Interviewer: The target is a DUF6916 domain-containing protein from Rhodospirillales, possibly just one domain of it. What is the site like?

Designer: It combines strands and loops, with exposed backbone, hydrophobic patches and several acidic side chains. All structures and binding outcomes here are computer predictions, not laboratory measurements.

Interviewer: The target sequence is MIVHGVDLSKLPLLTVEQFEHAVGRTFLLETVPEPVAVRLDSVRRFPKLSVSLREPFTAFFSSASDVQLLEGLYKATLDGDTTLELYLIPIVAPPGRRCYQAVYN

The starting design, a 91-residue minibinder, is QVIERKPKDPESNKEEKLLSNIKFLLLAVVEKGDEDARDQLINILRKGHKVNPEIVKRILEKLKELREKGFSDDDIVERLFNFIREILESQ

A model of the two together, with the target as the first chain:
């Protein structure tokens, strides 16, 4: 959708609804020495707080068991086109998986 | 066997993102009593930043104390956020 010369389909993922539609999708993170893939596993909504500009949520991601992402702000790409920033913090995960949270408020 | 990976371009605003996440989670705990926000906050402090478990316990006890004393949600968040920030900066 084009509004004022901007293709809205190219806007960053900003809303919980947009993230929920991306569940199951793979994001490619710019990491060293080479990119790492993570899957968006789930989204957990929070109640809207008095200061929130949008409905807040946490997105949960996972990587392969042999890769541990360190806490940090990653540039990520979905479908080779949509780009965004993910601030990932490792969380406790079942054996064989590496999991992370990203809070959006 | 596990290979650690980090962002390609270190971000100068990483600390701002961390602190923003902490403040939001704290507000969700204080304003709504959100159990998931509490667990996520604990994860950041304990797993992410190795904060002493007793300090994390004291943060949660202080929240209850300030609420019982009748402090507003905003005052509680401000006081606890500043305490958490000082802890993280001292490490």
């Amino acid at each position: 959708m084009i509004v004022h010369g901007v293709d809205l389909s190219k806007l960053p993922l900003l809303t919980v609804e947009q993230f929920e539609h991306a569940v199951g999708r793979t994001f490619l993170l710019e990491t060293v020495p080479e990119p790492v893939a993570v899957r968006l596993d789930s989204v957990r909504r929070f109640p809207k707080l008095s200061v929130s500009l949008r409905e807040p949520f946490t997105a949960f991601f996972s990587s392969a068991s042999d890769v541990q992402l360190l806490e940090g702000l990653y540039k990520a790409t979905l479908d080779g086109d949509t780009t965004l920033e993910l601030y990932l913090i490792p969380i406790v995960a079942p054996p064989g998986r590496r999991c992370y949270q990203a809070v959006y408020n | 066997q596990v290979i650690e990976r980090k962002p390609k371009d270190p971000e100068s605003n990483k600390e701002e993102k961390l602190l923003s996440n902490i403040k939001f989670l704290l507000l969700a705990v204080v304003e709504k009593g959100d159990e998931d926000a509490r667990d996520q906050l604990i994860n950041i402090l304990r797993k992410g930043h190795k904060v002493n478990p007793e300090i994390v316990k004291r943060i949660l006890e202080k929240l209850k104390e300030l609420r019982e004393k009748g402090f507003s949600d905003d005052d509680i968040v401000e006081r606890l956020f500043n305490f958490i920030r000082e802890i993280l900066e001292s490490q």

What happens in the first trial, Q40->F?

Designer: Q40, in the binder's second helix, hydrogen-bonds to target T58 and lies against Q101. The replacement brings a large predicted loss, with no reliable binding pose. A bulky ring probably fits poorly here, and it cannot make that hydrogen bond.

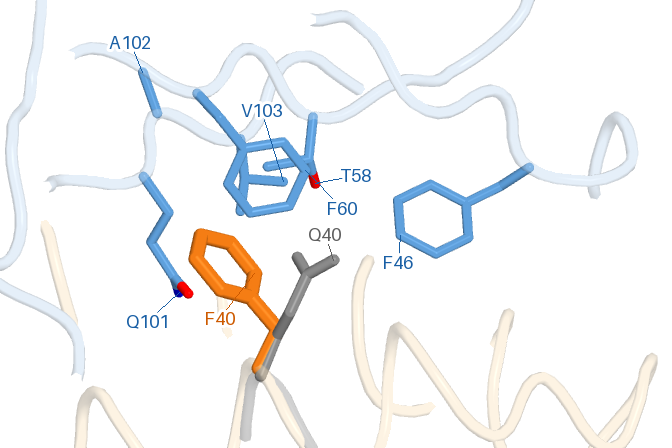
Q40->F near target T58 and Q101, with the old side chain gray, the new one orange and target residues blue. Here and below, any dashes link polar atoms that lie close in one sampled model; the text follows the consensus of the predictions, so the two can differ.

Interviewer: And E4->Y?

Designer: E4, on the binder's strand, rests against target L70. Tyrosine is predicted to be deleterious. No dependable pose emerges, so the contacts offer no explanation.

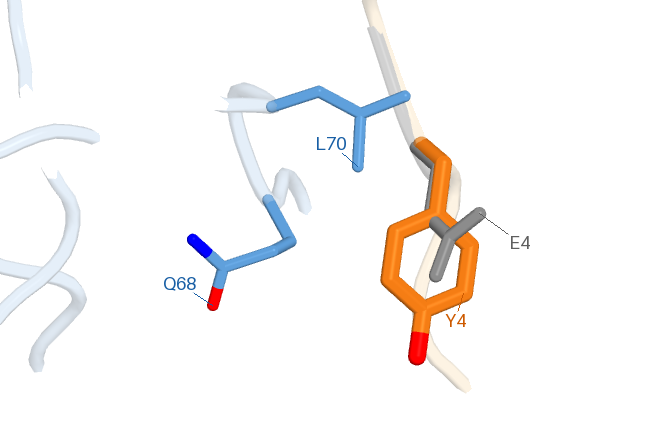
E4->Y near target Q68 and L70.

Interviewer: What about L27->Y, in the first helix?

Designer: L27 touches target L49. This is a predicted loss, and the binder's placement becomes uncertain. Tyrosine may be too large or polar for that leucine pairing.

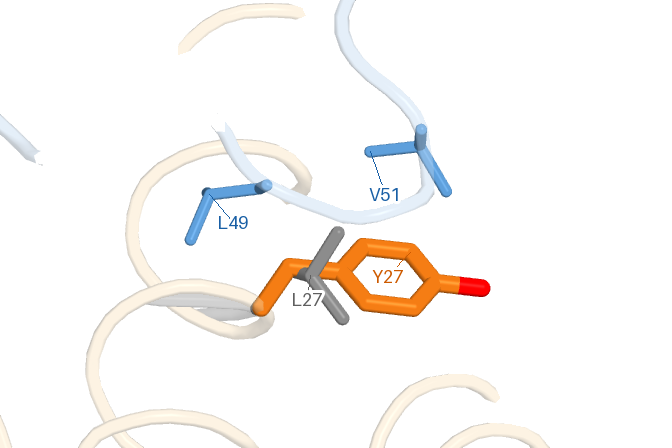
L27->Y near target L49 and V51.

Interviewer: How does F24->L fare?

Designer: F24, on the same helix, nestles among target F46, L49, P56, V103 and N105. Leucine is predicted to be strongly deleterious, leaving no trustworthy pose. Being hydrophobic is apparently not enough here.

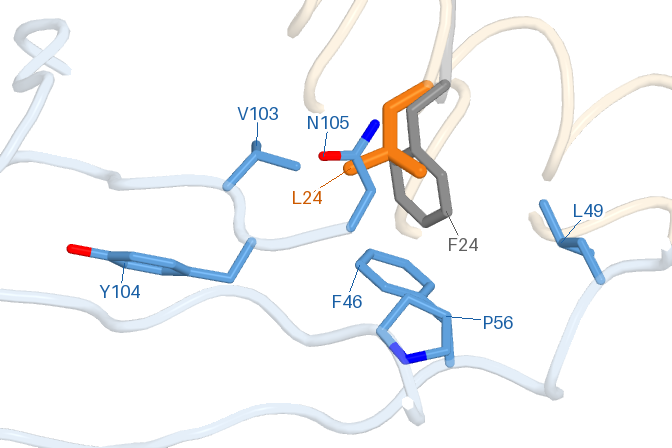
F24->L near target F46, L49, P56, V103 and N105.

Interviewer: What does K8->E do?

Designer: Loop residue K8 makes a backbone hydrogen bond with target E30 and lies along E30, T31 and V32. The predicted loss is large. There is no reliable pose, but repulsion from E30 is a plausible cause.

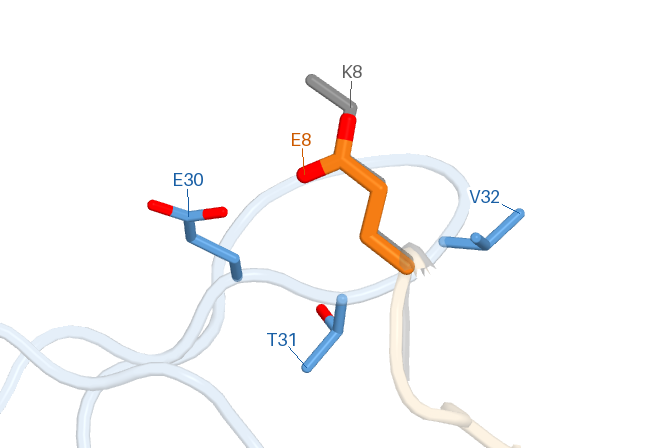
K8->E near target E30, T31 and V32.

Interviewer: And K6->A, in the same loop?

Designer: K6 touches target V32 and bonds to it backbone to backbone. Alanine is predicted to be neutral. The backbone bond survives, while the side-chain contact goes, as do salt bridges from binder R5 to target E34 and binder D9 to target K75. The backbone seems to be what counts.

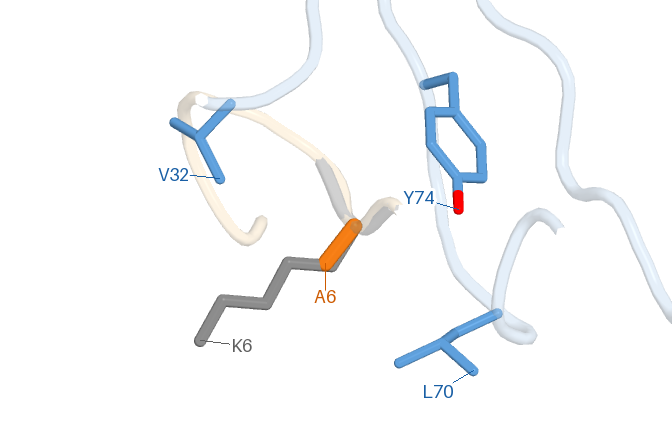
K6->A near target V32, L70 and Y74.

Interviewer: What about K6->E?

Designer: This reverses the charge of that lysine beside target V32, with no appreciable predicted change. Again the backbone bond stays and the D9 bridge goes, suggesting a tolerant position. The starting design remains the current lead.

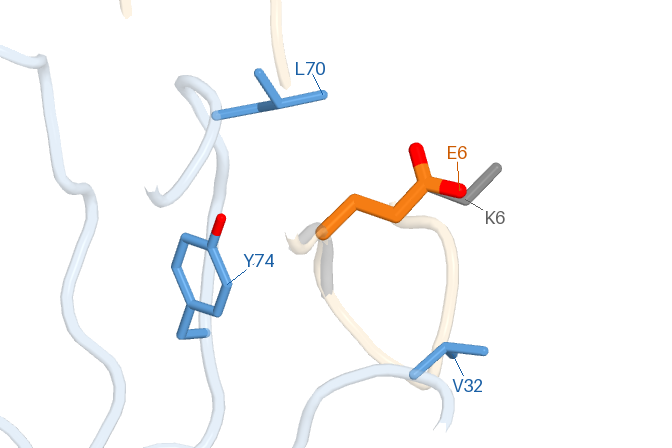
K6->E near target V32, L70 and Y74.

Interviewer: How about K14->E?

Designer: K14, in the first helix, hydrogen-bonds to the backbone of target E71 and contacts G72 and Y87. A large predicted loss follows, without a credible pose. Glutamate cannot donate that bond and may be repelled by E71.

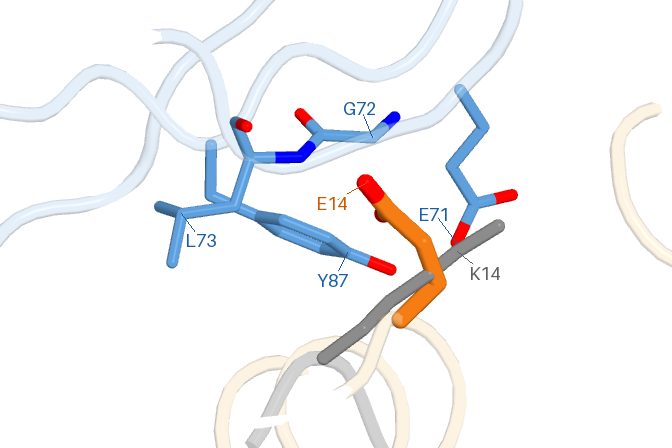
K14->E near target E71, G72 and Y87.

Interviewer: What comes of R5->H, on the strand?

Designer: R5 forms a salt bridge with target E34, touches P33 and V36, and bonds through its backbone to Q68, L70 and Y74. The replacement is predicted to be neutral and is not kept. Histidine retains those backbone bonds and lies more broadly against the target, reaching T31, V32 and V67, which may offset the missing bridge.

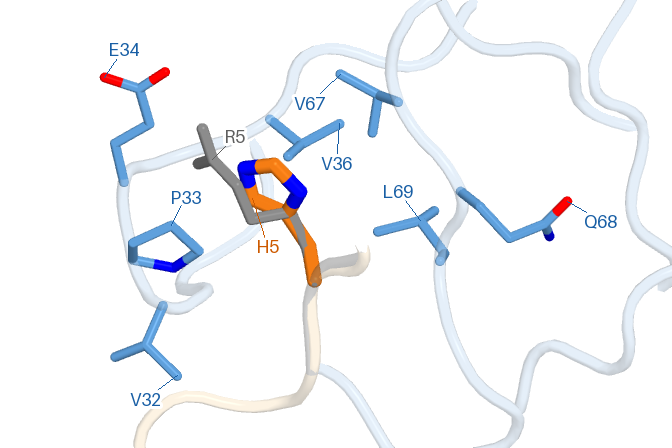
R5->H near target V32, P33, E34, V36 and V67.

Interviewer: And K14->N?

Designer: This replaces the lysine that reaches target E71, G72 and Y87. It is a predicted gain and becomes the current lead. N14 hydrogen-bonds to the backbone of target L73, and its own backbone bonds to Y87, although the binder's R5 and D9 salt bridges vanish. A short, uncharged amide probably reaches nearby backbone without the repulsion glutamate would face.

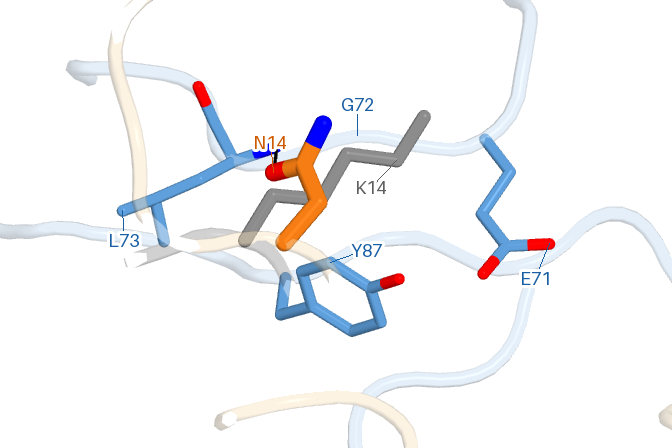
K14->N near target E71, G72, L73 and Y87.

Interviewer: What does F24->I do on that background?

Designer: The phenylalanine sits among target F46, L49, P56, V103 and N105. Isoleucine is predicted to be strongly beneficial, so the current lead now carries N14 and I24. I24 keeps those neighbors except L49. Binder A28 gains contact with target F46, binder K17 forms a salt bridge with target E85, and binder K32 bonds to the target's K48 backbone. Given leucine's result, smaller size alone cannot explain this; branching close to the backbone may let the helix seat better.

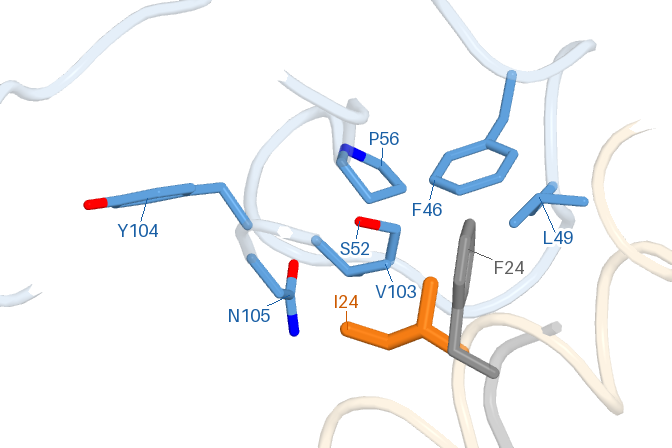
F24->I near target F46, L49, P56, V103 and N105.

Interviewer: How does Q40->F fare in this design?

Designer: Q40 still bonds to target T58, and its backbone now bonds to Q101. Once more the predicted loss is large and no reliable pose appears. Both backgrounds suggest this spot prefers a slim, polar side chain.

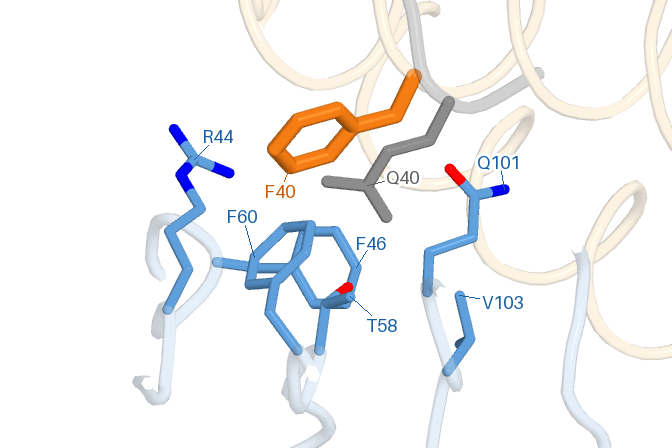
Q40->F near target T58, F60 and Q101.

Interviewer: And L25->E, in the first helix?

Designer: L25 lies against target F46 and V103. Glutamate is predicted to be strongly deleterious, with the pose left unresolved. Burying a charge against those hydrophobic residues is probably costly.

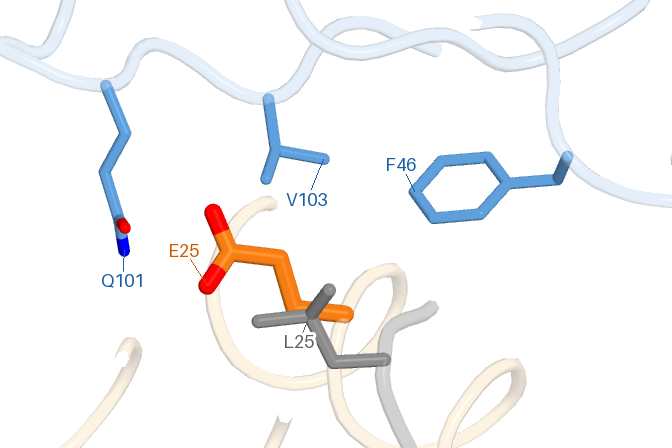
L25->E near target F46, Q101 and V103.

Interviewer: What about A28->Q, a turn further along?

Designer: A28 sits against target F46 and L49. The result is a large predicted loss. The binder shifts, placing Q28 by target A37, and binder N14 loses its contact with target Y87. The original spot likely has no room for glutamine.

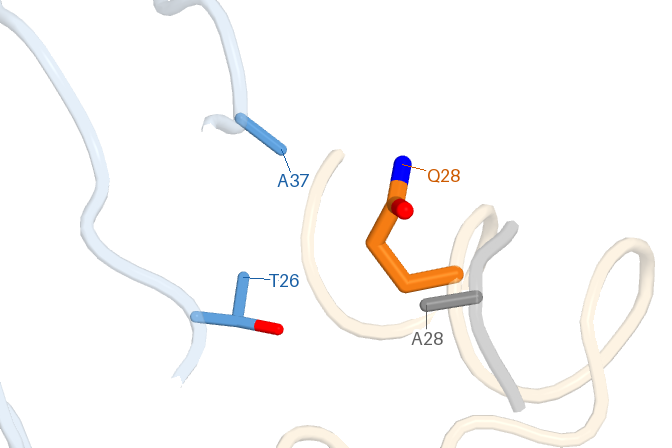
A28->Q with target T26 and A37.

Interviewer: What does E4->Y do in the current lead?

Designer: E4 still rests on target L70. This time the predicted loss is large. Y4 contacts target P33, E34, V36 and V67 and takes the backbone bonds to Q68 and L70 that belonged to binder R5, while binder K17 loses its bridge. The strand appears to slip by a residue, perhaps disturbing the rest of the interface.

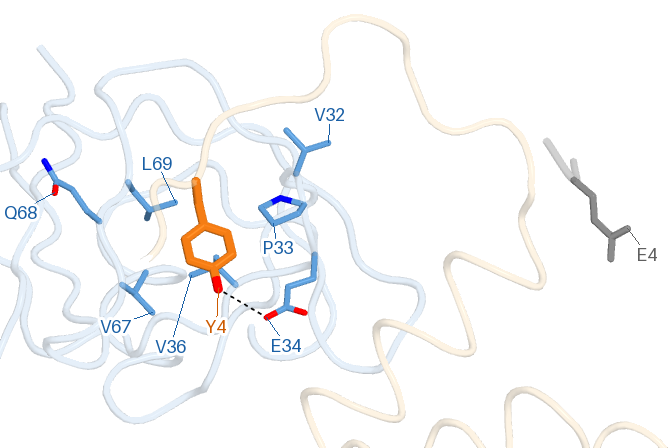
E4->Y with target P33, E34, V36, V67 and Q68.

Interviewer: How about L18->F?

Designer: L18, in the first helix, touches target Y87. Phenylalanine is predicted to be strongly deleterious. It meets target E71 and I89 instead, while binder I24 loses target F46 and the K17 bridge breaks. The larger ring may nudge the helix out of place.

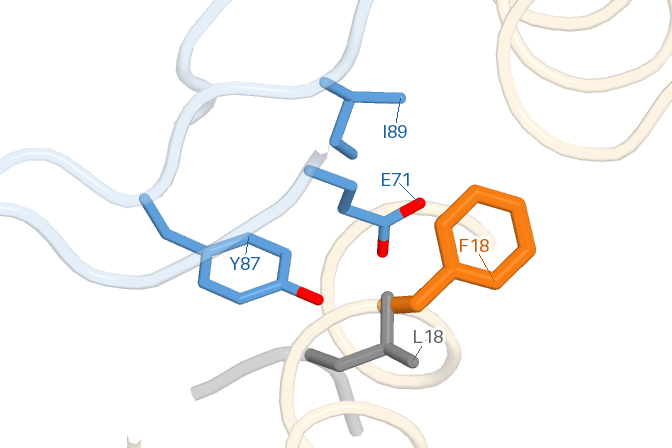
L18->F near target E71, Y87 and I89.

Interviewer: And D9->Q?

Designer: Loop residue D9 has no consistent target contact in the current lead. The replacement gives a large predicted loss. Q9 only grazes target L73, yet the K17 bridge, the K32 hydrogen bond and I24's contact with target F46 disappear. The local contacts do not explain why.

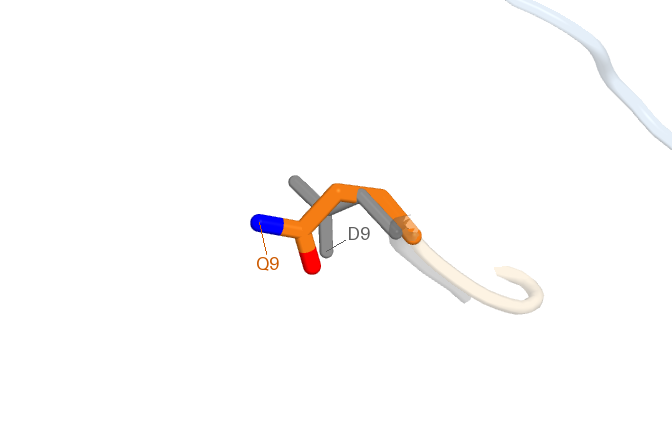
Close-up of D9->Q, with no target residue near enough to draw.

Interviewer: What happens with I3->Y?

Designer: I3, on the strand, makes backbone bonds with target D66 and Q68. A large loss is predicted. In a different pose, Y3 bonds to target Q68 and L70 and lies against P33, E34 and V36, where binder R5 used to be. As with Y4, the ring may favor that patch and pull the strand out of register.

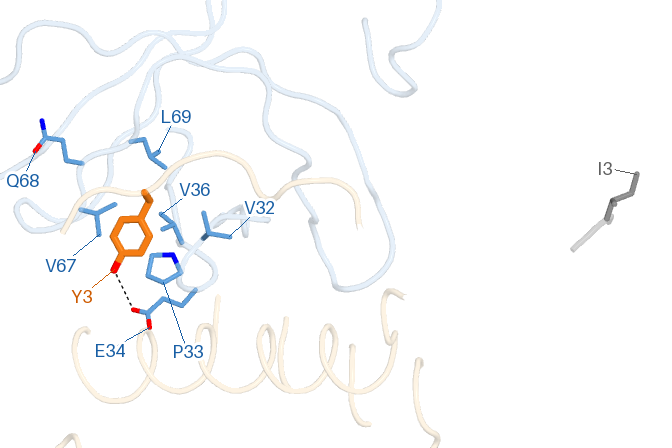
I3->Y with target P33, E34, V36, V67 and Q68.

Interviewer: And Q1->S?

Designer: Q1, at the binder's tip, just brushes target D66. Serine is predicted to be deleterious. It brushes D66 too, while the distant K17 bridge and K32 hydrogen bond are lost. Nothing at the tip accounts for that.

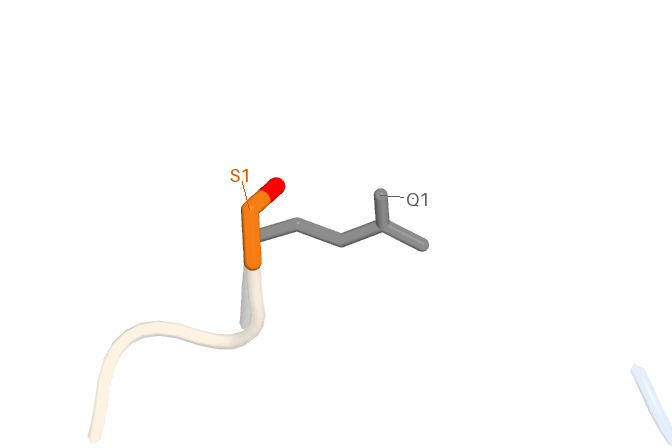
Close-up of Q1->S, with no target residue near enough to draw.

Interviewer: Which design comes out best overall?

Designer: The one carrying K14->N and F24->I, with a confidently modelled interface and a large predicted gain over the start.

Its sequence is QVIERKPKDPESNNEEKLLSNIKILLLAVVEKGDEDARDQLINILRKGHKVNPEIVKRILEKLKELREKGFSDDDIVERLFNFIREILESQ

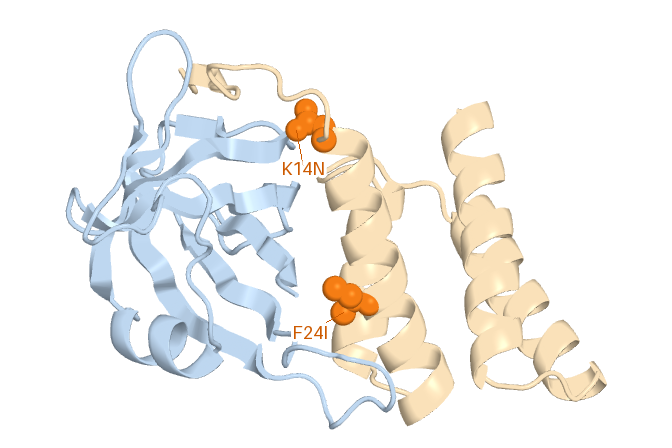
The final complex, with the target pale blue, the binder pale orange and the changed side chains as orange spheres.

Interviewer: So what does this target want from a binder?

Designer: The predictions favor a strand and loop whose backbone pairs with target D66, Q68, L70, V32 and E30. Binder position 6 tolerates alanine or glutamate, and position 5 accepts histidine, but tyrosine at 3 or 4 is disfavored.

Along the first helix, they favor asparagine at 14 for the target's L73 backbone, leucine at 18 against target Y87, and a hydrophobic face of I24, L25, L27 and A28 against target F46, L49, P56 and V103. On the second helix, they favor glutamine at 40, bonding to target T58.

They argue against glutamate at binder positions 8, 14 and 25, leucine at 24, and bulkier side chains at 18, 27, 28 and 40. Even D9 and Q1, which make little contact, fare better in the predictions when left alone.